Designing a minibinder for a Cytophagia nucleotidyltransferase family protein

The target is a nucleotidyltransferase family protein from Cytophagia.

Target sequence: MIGLILAAGRSSRLGEPKILFQYLGKSLLERTCQQALSVCSEILVLIGAETEKSSAILLKLQRTNSKVQFSISEHWSEGMGSTLAEGLRMLADKQDDIMVLLCDLPFIESSHLSALQNARQLHPKLFIVSDFGGQMSPPVVIPNQFQSQFFDWKGEKGLGEIWHKQAKDVLYCHFNVQYKDLDTPDDKAYWRVVETQNTTE

Starting minibinder: MKVKFKEIKVEAYFTAERDNQVTLQFAVKSKSLKEALEKLKKVLEEVAKVELDKPVKKVLMKADIKKNEDGEYLLELFVYFELEE

In silico complex, binder last:
Amino acid sequence: MIGLILAAGRSSRLGEPKILFQYLGKSLLERTCQQALSVCSEILVLIGAETEKSSAILLKLQRTNSKVQFSISEHWSEGMGSTLAEGLRMLADKQDDIMVLLCDLPFIESSHLSALQNARQLHPKLFIVSDFGGQMSPPVVIPNQFQSQFFDWKGEKGLGEIWHKQAKDVLYCHFNVQYKDLDTPDDKAYWRVVETQNTTE
Amino acid sequence: MKVKFKEIKVEAYFTAERDNQVTLQFAVKSKSLKEALEKLKKVLEEVAKVELDKPVKKVLMKADIKKNEDGEYLLELFVYFELEE
Repeated sequence: MIGLILAAGRSSRLGEPKILFQYLGKSLLERTCQQALSVCSEILVLIGAETEKSSAILLKLQRTNSKVQFSISEHWSEGMGSTLAEGLRMLADKQDDIMVLLCDLPFIESSHLSALQNARQLHPKLFIVSDFGGQMSPPVVIPNQFQSQFFDWKGEKGLGEIWHKQAKDVLYCHFNVQYKDLDTPDDKAYWRVVETQNTTE
Repeated sequence: MKVKFKEIKVEAYFTAERDNQVTLQFAVKSKSLKEALEKLKKVLEEVAKVELDKPVKKVLMKADIKKNEDGEYLLELFVYFELEE
């Protein structure tokens, strides 16, 4: 299974990209890459809005792990549908299942990814979709047979269209974890409190 | 399916159900191997309380305990139930 990390989104309102946010001693970008490598044989990271600092992190990771690849998205400003399609086209010749990940979900752990891997092994022909208390989100597994339908996706299309149109082809993995992304200064403060609680418990 | 884990911190708890197949996975962090094994015992007691809608045909379980770079032990327990039609 190959990891596709979509890290090309716009900068946060905090004046810095959310993928560079430090959490538990690592950037979210670095954290997501390392989590993905625990279940994926290789990863491709698509970057965009912030290229200098992101490239430095990814080059450092690549020096210690040859399975880390990255590229600057040609379509990063066009929306998630375009960047997902770009990544899937780049990986099409691998003929393998793809795990799609985002970097703005600090609550994701390597155990969540191993759960999706176990579900994939039991249900190799299904989309494996994370459900966080009713919130459908990446990480998701796209089986090889379903990838070509995304190759012409453009703009702000999201994976949610699949759950609506192809429900019979989806397995929902229901996680008992509150969905909480990183998007605002209040989210940053929230995650600082959570980080402190995790280190004292 | 009715599973409650109020007494155990679970890093990741998930369920998946499709056709006659039910999957559970648990993840628990511990400071020592002994603590991880004691938590595994408690998680297994909770698994024994799982109520399923149909008779169980097969159970598969996989436990994995790994030490991370921070010196913590991560327990992952995978439980797969195959139900009768």

Every structure and outcome here is a computer prediction, and none has been tested in the lab.

Q: Does predicted binding survive the binder substitutions L74F/F78I intact?

A: No, it weakens. Both positions lie on the binder's fourth strand, where F78 rests against N118 and L122 of a target helix and L74 grazes the target's S110 and S111. Isoleucine may lack the ring's reach, but the new design has no reliable pose, so we cannot inspect its contacts or blame either substitution. The starting design remains the reference, the best so far.

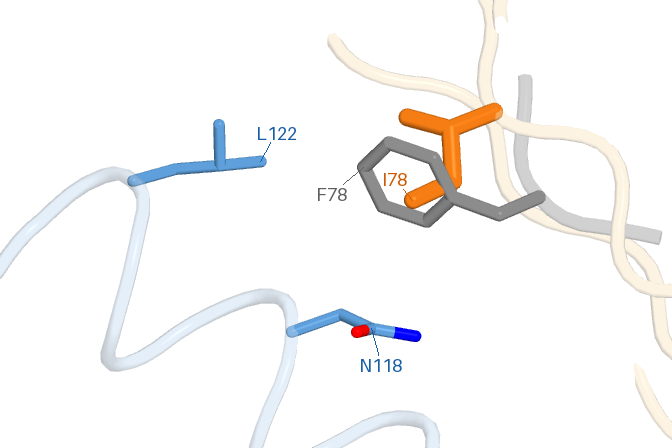
F78I beside target N118 and L122, with the old side chain gray, the new one orange and target residues blue. Only one of the repeated predictions is pictured each time, with dashes for its possible hydrogen bonds; the text counts only contacts that most of the models share.

Q: Is T15V/E17Q a neutral change as far as predicted binding goes?

A: Yes, neutral. On the binder's first strand, T15 hydrogen-bonds backbone to backbone with target H174, and valine does the same, since that bond needs no side-chain hydroxyl. Position 17 only brushes target L171, whether charged or not. The reference stays.

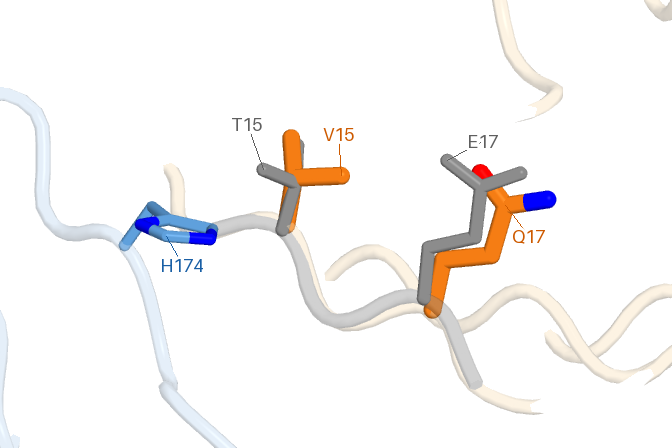
T15V/E17Q, shown with target H174.

Q: True or false: Y13W/L74H strengthens predicted binding to the target.

A: False; it is essentially unchanged. Tryptophan at first-strand position 13 keeps tyrosine's backbone hydrogen bond and packing with target N176, so the bigger ring finds nothing new. Histidine at 74 gives up leucine's faint touch on target S110 and S111, apparently at little cost. Neither is kept.

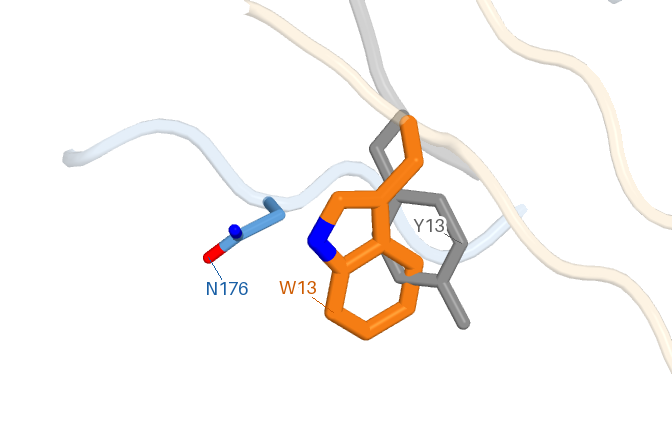
Y13W next to target N176.

Q: Is R18F/E76D predicted to be deleterious to binding?

A: Yes, deleterious. The binder's first-strand R18 lies against target L126 and L171 and hydrogen-bonds to the backbone of K168 and V170. Phenylalanine packs against target H123 and L126 but cannot donate those bonds. On the fourth strand, the shorter D76 keeps glutamate's hydrogen bond to target S114 but loses its packing on S111. Binder Q25 also loses its bond to S114. Either substitution could be responsible, and both are dropped.

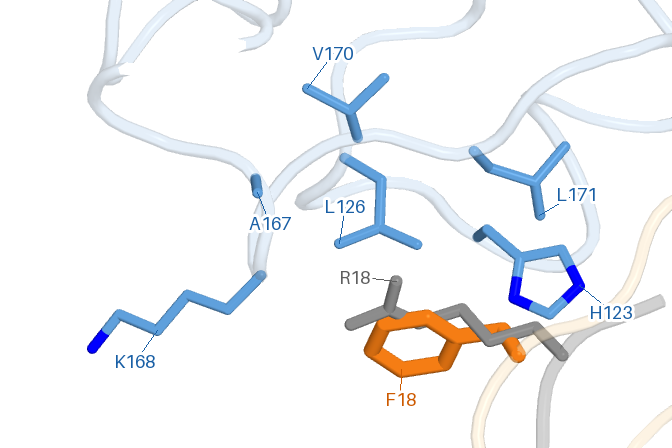
R18F among target H123, L126, K168, V170 and L171.

Q: Does the E11K variant enhance predicted binding?

A: No, it is about the same. E11, in a binder loop, sits near the like-charged E109 of the target. Lysine removes that pairing and leans on target N176, which sounds helpful, but the contacts do not explain why no gain follows. E11 stays.

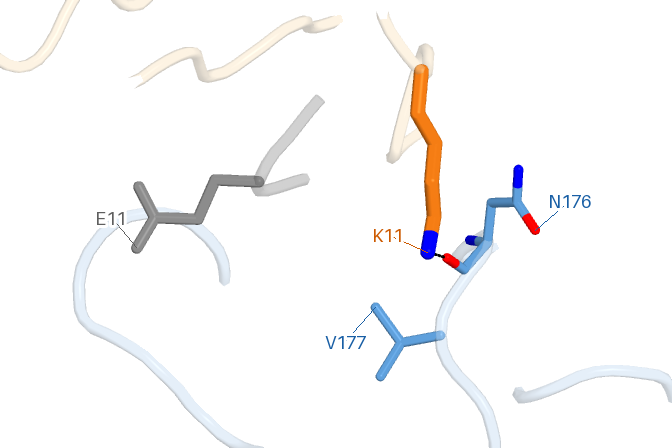
E11K near target N176 and V177, with the old binder overlaid on the new pose.

Q: If we swap in F14M, is the binder expected to hold onto the target any differently?

A: Yes, it is predicted to hold on far better. This first-strand side chain packs against A115 on the target's helix and C173 and F175 on its strand, both before and after. With the partners unchanged, the likely explanation is fit: flexible methionine may settle into this hydrophobic site more comfortably than a rigid ring. The F14M design becomes the reference.

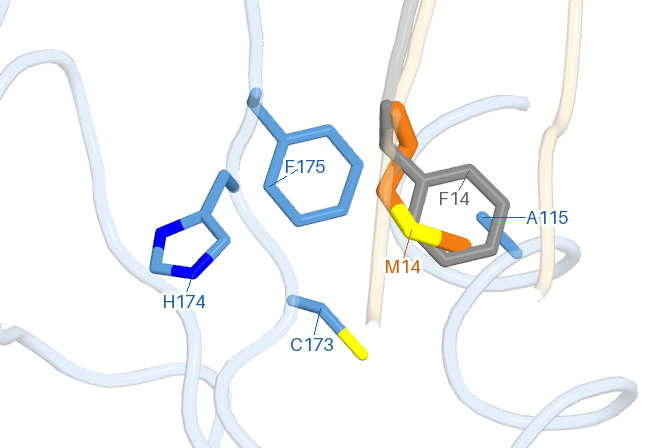
F14M against target A115, C173 and F175.

Q: Does predicted binding survive E17Y/A27L intact?

A: No, it weakens. Tyrosine at 17 still only skims target L171 and loses glutamate's slight touch on Y172. On the second strand, leucine at 27 presses against target S111, which alanine hardly reached. Elsewhere, binder Y13 gains a backbone hydrogen bond to target N176, while binder K62 loses its bond to target N118. The added bulk may disturb the fit, though we cannot tell at which position. The reference stands.

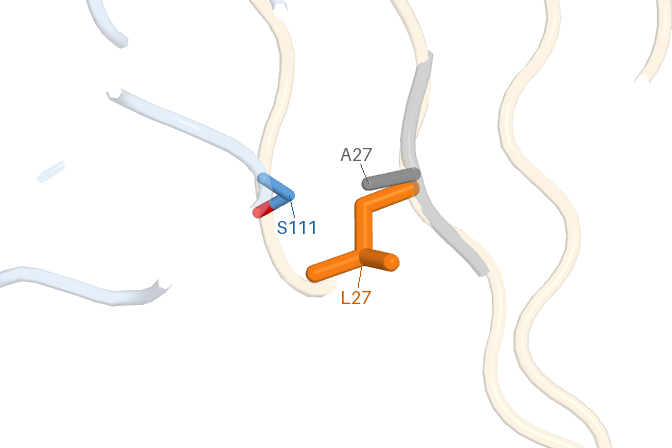
A27L beside target S111.

Q: Is E76L a neutral change for predicted binding?

A: No, it's detrimental. Leucine preserves the packing on target S111 but cannot make glutamate's hydrogen bond to S114, and an extra backbone bond from binder Y13 to target N176 does not compensate. As a lone substitution, this is good evidence that the serine-lined stretch of target helix prefers a polar partner. E76 is retained.

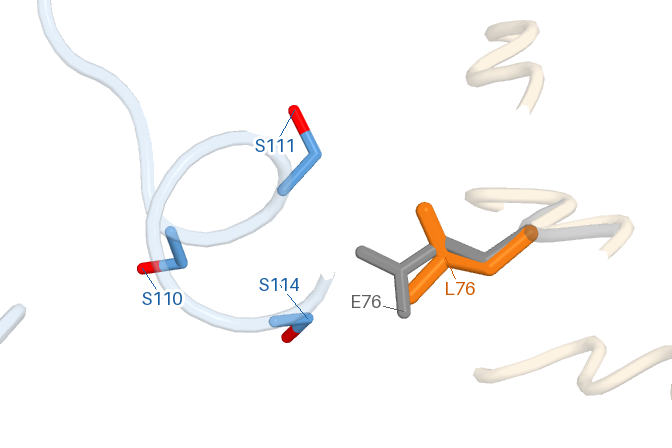
E76L facing target S110, S111 and S114.

Q: True or false: R18I/F78V strengthens predicted binding.

A: False; it gets far weaker, and the binder shifts to a different pose. Isoleucine at 18 only grazes target H123 and L126, without arginine's bonds to the backbone of K168 and V170. Valine at 78 still meets target L122 but no longer N118. Shortening both side chains plausibly removes supports that held the binder in place, though their shares cannot be separated. Both are discarded.

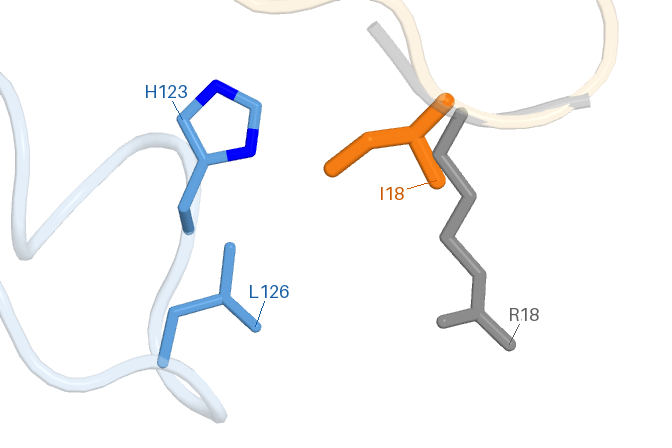
R18I near target H123 and L126, with the old binder overlaid on the new pose.

Q: Is Y13L/E72K predicted to be deleterious to binding?

A: No; it is advantageous. In the reference, Y13 offers just its backbone bond to target N176. Leucine keeps that and also nestles against target S111, H112 and F175, a spot that neither tyrosine nor tryptophan engaged. On the fourth strand, position 72 goes from no lasting contact to a faint touch on target E201, now with opposite charge. The leucine packing is the more persuasive explanation, but it is not tested alone. Both enter the new reference.

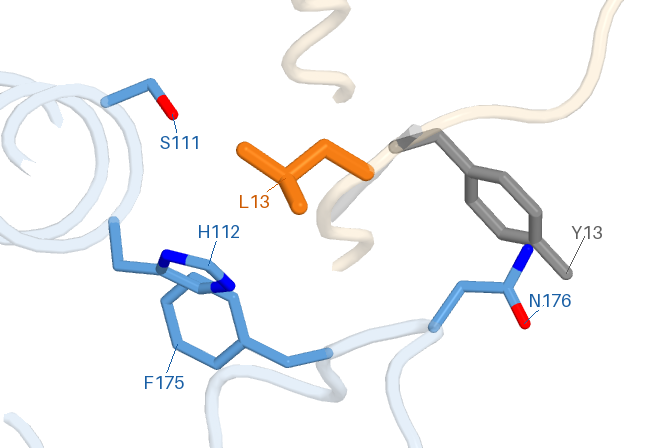
Y13L with target S111, H112, F175 and N176.

Q: Does the M14F/K72E variant enhance predicted binding?

A: No, it reduces it greatly. Both substitutions restore starting residues. F14 meets the same target A115, C173 and F175, but the neighboring binder L13 loses its packing on target H112. E72 loses the slight contact with target E201, while binder Q25 gains a hydrogen bond to target S114. Given the earlier result for F14M alone, the returning ring is the main suspect. M14 and K72 stay.

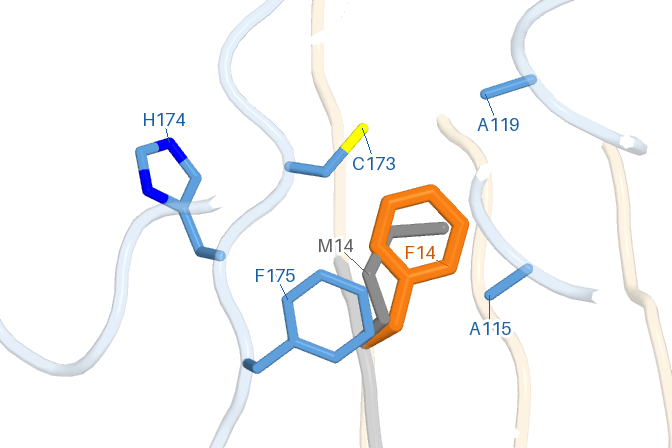
M14F beside target A115, C173 and F175.

Q: If we swap in E7G/A12P/Q25M, is the binder expected to hold on any differently?

A: Yes, it is predicted to hold on better. On the second strand, methionine at 25 keeps glutamine's packing against target A115 and gives up a hydrogen bond to N118. The other two lie in a binder loop: position 7 has no stable target contact either way, and position 12 just brushes target N176. A less polar neighbor may suit the alanine, or glycine and proline may reshape the loop, but the contacts do not settle it. All three carry forward.

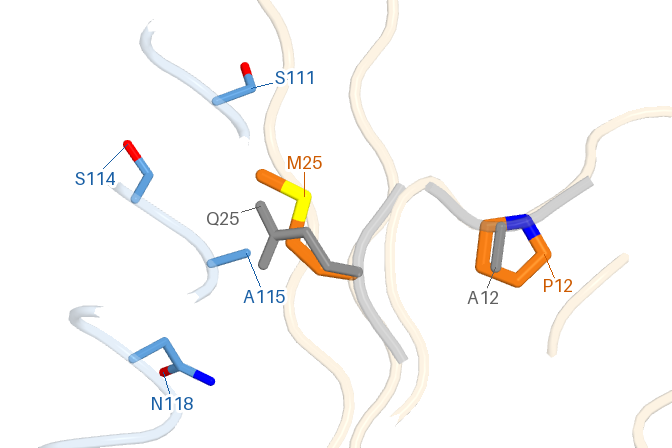
Q25M and A12P, shown with target S111, S114, A115 and N118.

Q: Does predicted binding survive T23S/V47A intact?

A: Yes, and it improves. Second-strand T23 lightly touches target L122, and the smaller serine lightly touches both L122 and H123. Position 47, in the binder's helix, has no consistent target contact before or after. Such small differences do not explain the gain. This design becomes the reference.

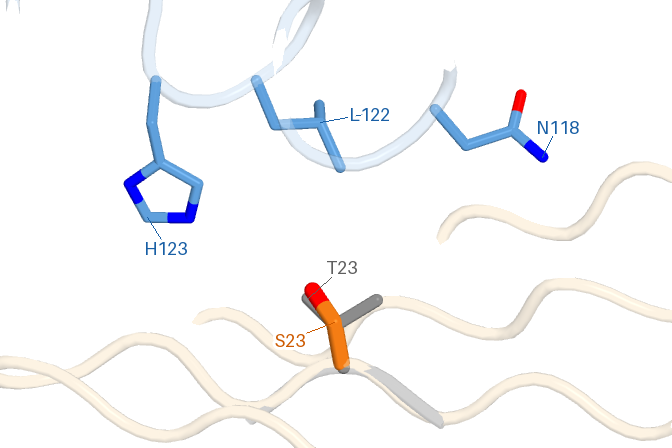
T23S near target N118, L122 and H123.

Q: Is T15S/E76T a neutral change for predicted binding?

A: No, it's detrimental. Serine at 15 preserves the backbone bond with target H174. E76, which now hydrogen-bonds to both target S111 and S114, becomes a threonine that only packs on S111, probably too short to do more. Elsewhere, binder E69 trades its salt bridge with target K26 for packing and a salt bridge with R31, and binder K29 pairs with target E109. The lost bonds echo E76L, but T15S may contribute too. Neither is kept.

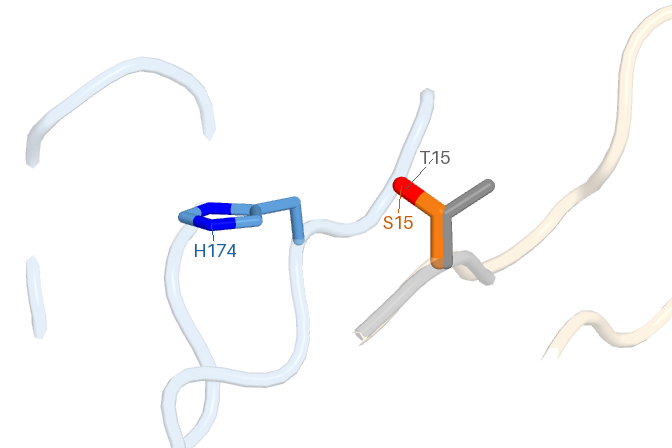
T15S alongside target H174.

Q: True or false: T15S/K66Y strengthens predicted binding.

A: False; it gets weaker. S15 again keeps the backbone bond with target H174, and on the third strand Y66 adds a hydrogen bond to target S110 where lysine had no regular contact. Once more binder E69 switches from target K26 to R31, and binder K29 pairs with target E109. The shared T15S is a suspect: threonine and valine branch at the beta carbon and favor strands, whereas serine may hold this one less firmly. It is never tried alone, so that remains an inference. The reference is unchanged.

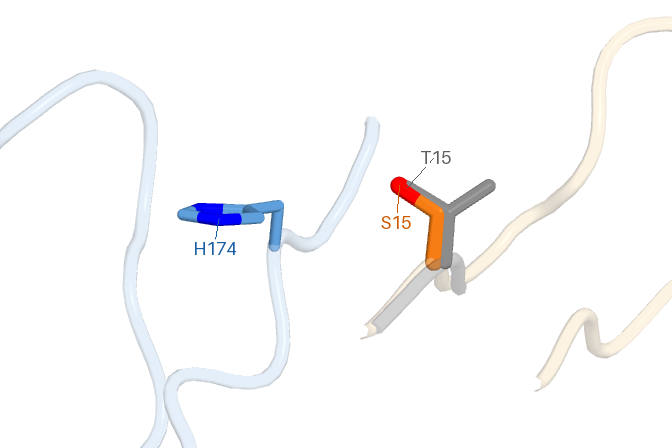
T15S and its backbone partner, target H174.

Q: Is N68D predicted to be deleterious to binding?

A: No, it is neutral. Neither asparagine nor aspartate at this third-strand position makes lasting contact with the target, so the added charge probably has little to act on. N68 stays.

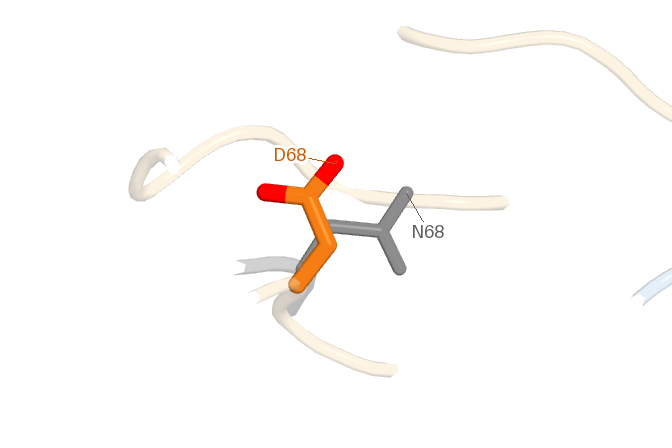
N68D, with no target residue close enough to draw.

Q: Does the K57E variant enhance predicted binding?

A: No, it is essentially unaltered. This third-strand position has no steady partner on the target with either charge, which probably explains why the reversal is tolerated. K57 stays.

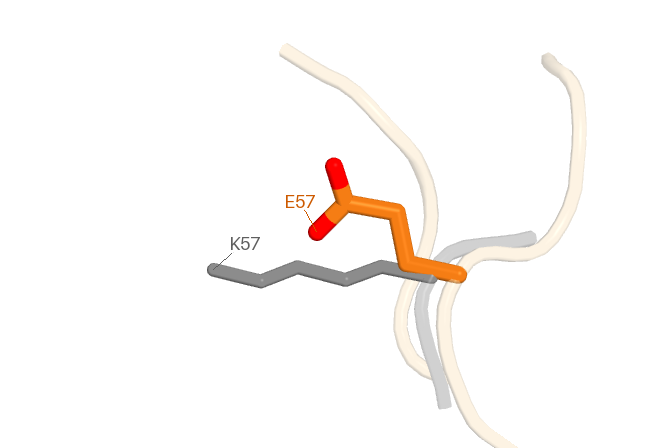
K57E, with no target residue within drawing range.

The best design overall is the reference established by T23S/V47A. It carries E7G/A12P/Y13L/F14M/T23S/Q25M/V47A/E72K, has a confidently modelled interface, and is predicted to bind far better than the start.

Final minibinder: MKVKFKGIKVEPLMTAERDNQVSLMFAVKSKSLKEALEKLKKVLEEAAKVELDKPVKKVLMKADIKKNEDGKYLLELFVYFELEE

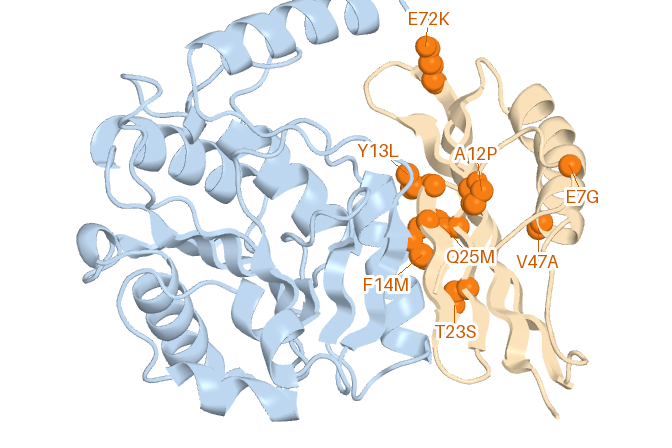
The final complex, with the target pale blue, the binder pale orange and side chains that differ from the start as orange spheres.

So what does this target want? The predictions favor a binder strand that pairs with the target backbone at H174 and N176, through binder positions 15 and 13, and sets well-fitting hydrophobic side chains against the target's helix and strand. The clearest preference is methionine over phenylalanine at 14, facing target A115, C173 and F175. Leucine at 13 and methionine at 25 extend that packing, though both arrived with other substitutions. Threonine or valine appears to suit position 15.

Around this core, the predictions favor long polar side chains: arginine at 18 to reach the target backbone at K168 and V170, and glutamate at 76 for target S111 and S114. The binder's aromatic F78 and Y80 cover target L122, and designs that shrink F78 fare worse, though always alongside another change.

The things to avoid, on these predictions, are a phenylalanine at 14, a hydrophobic or shorter residue at 76, replacing R18 with a nonpolar side chain, and possibly serine at 15. Charge changes at 11, 57 and 68 make little computed difference, and an extra contact is no guarantee of a better design.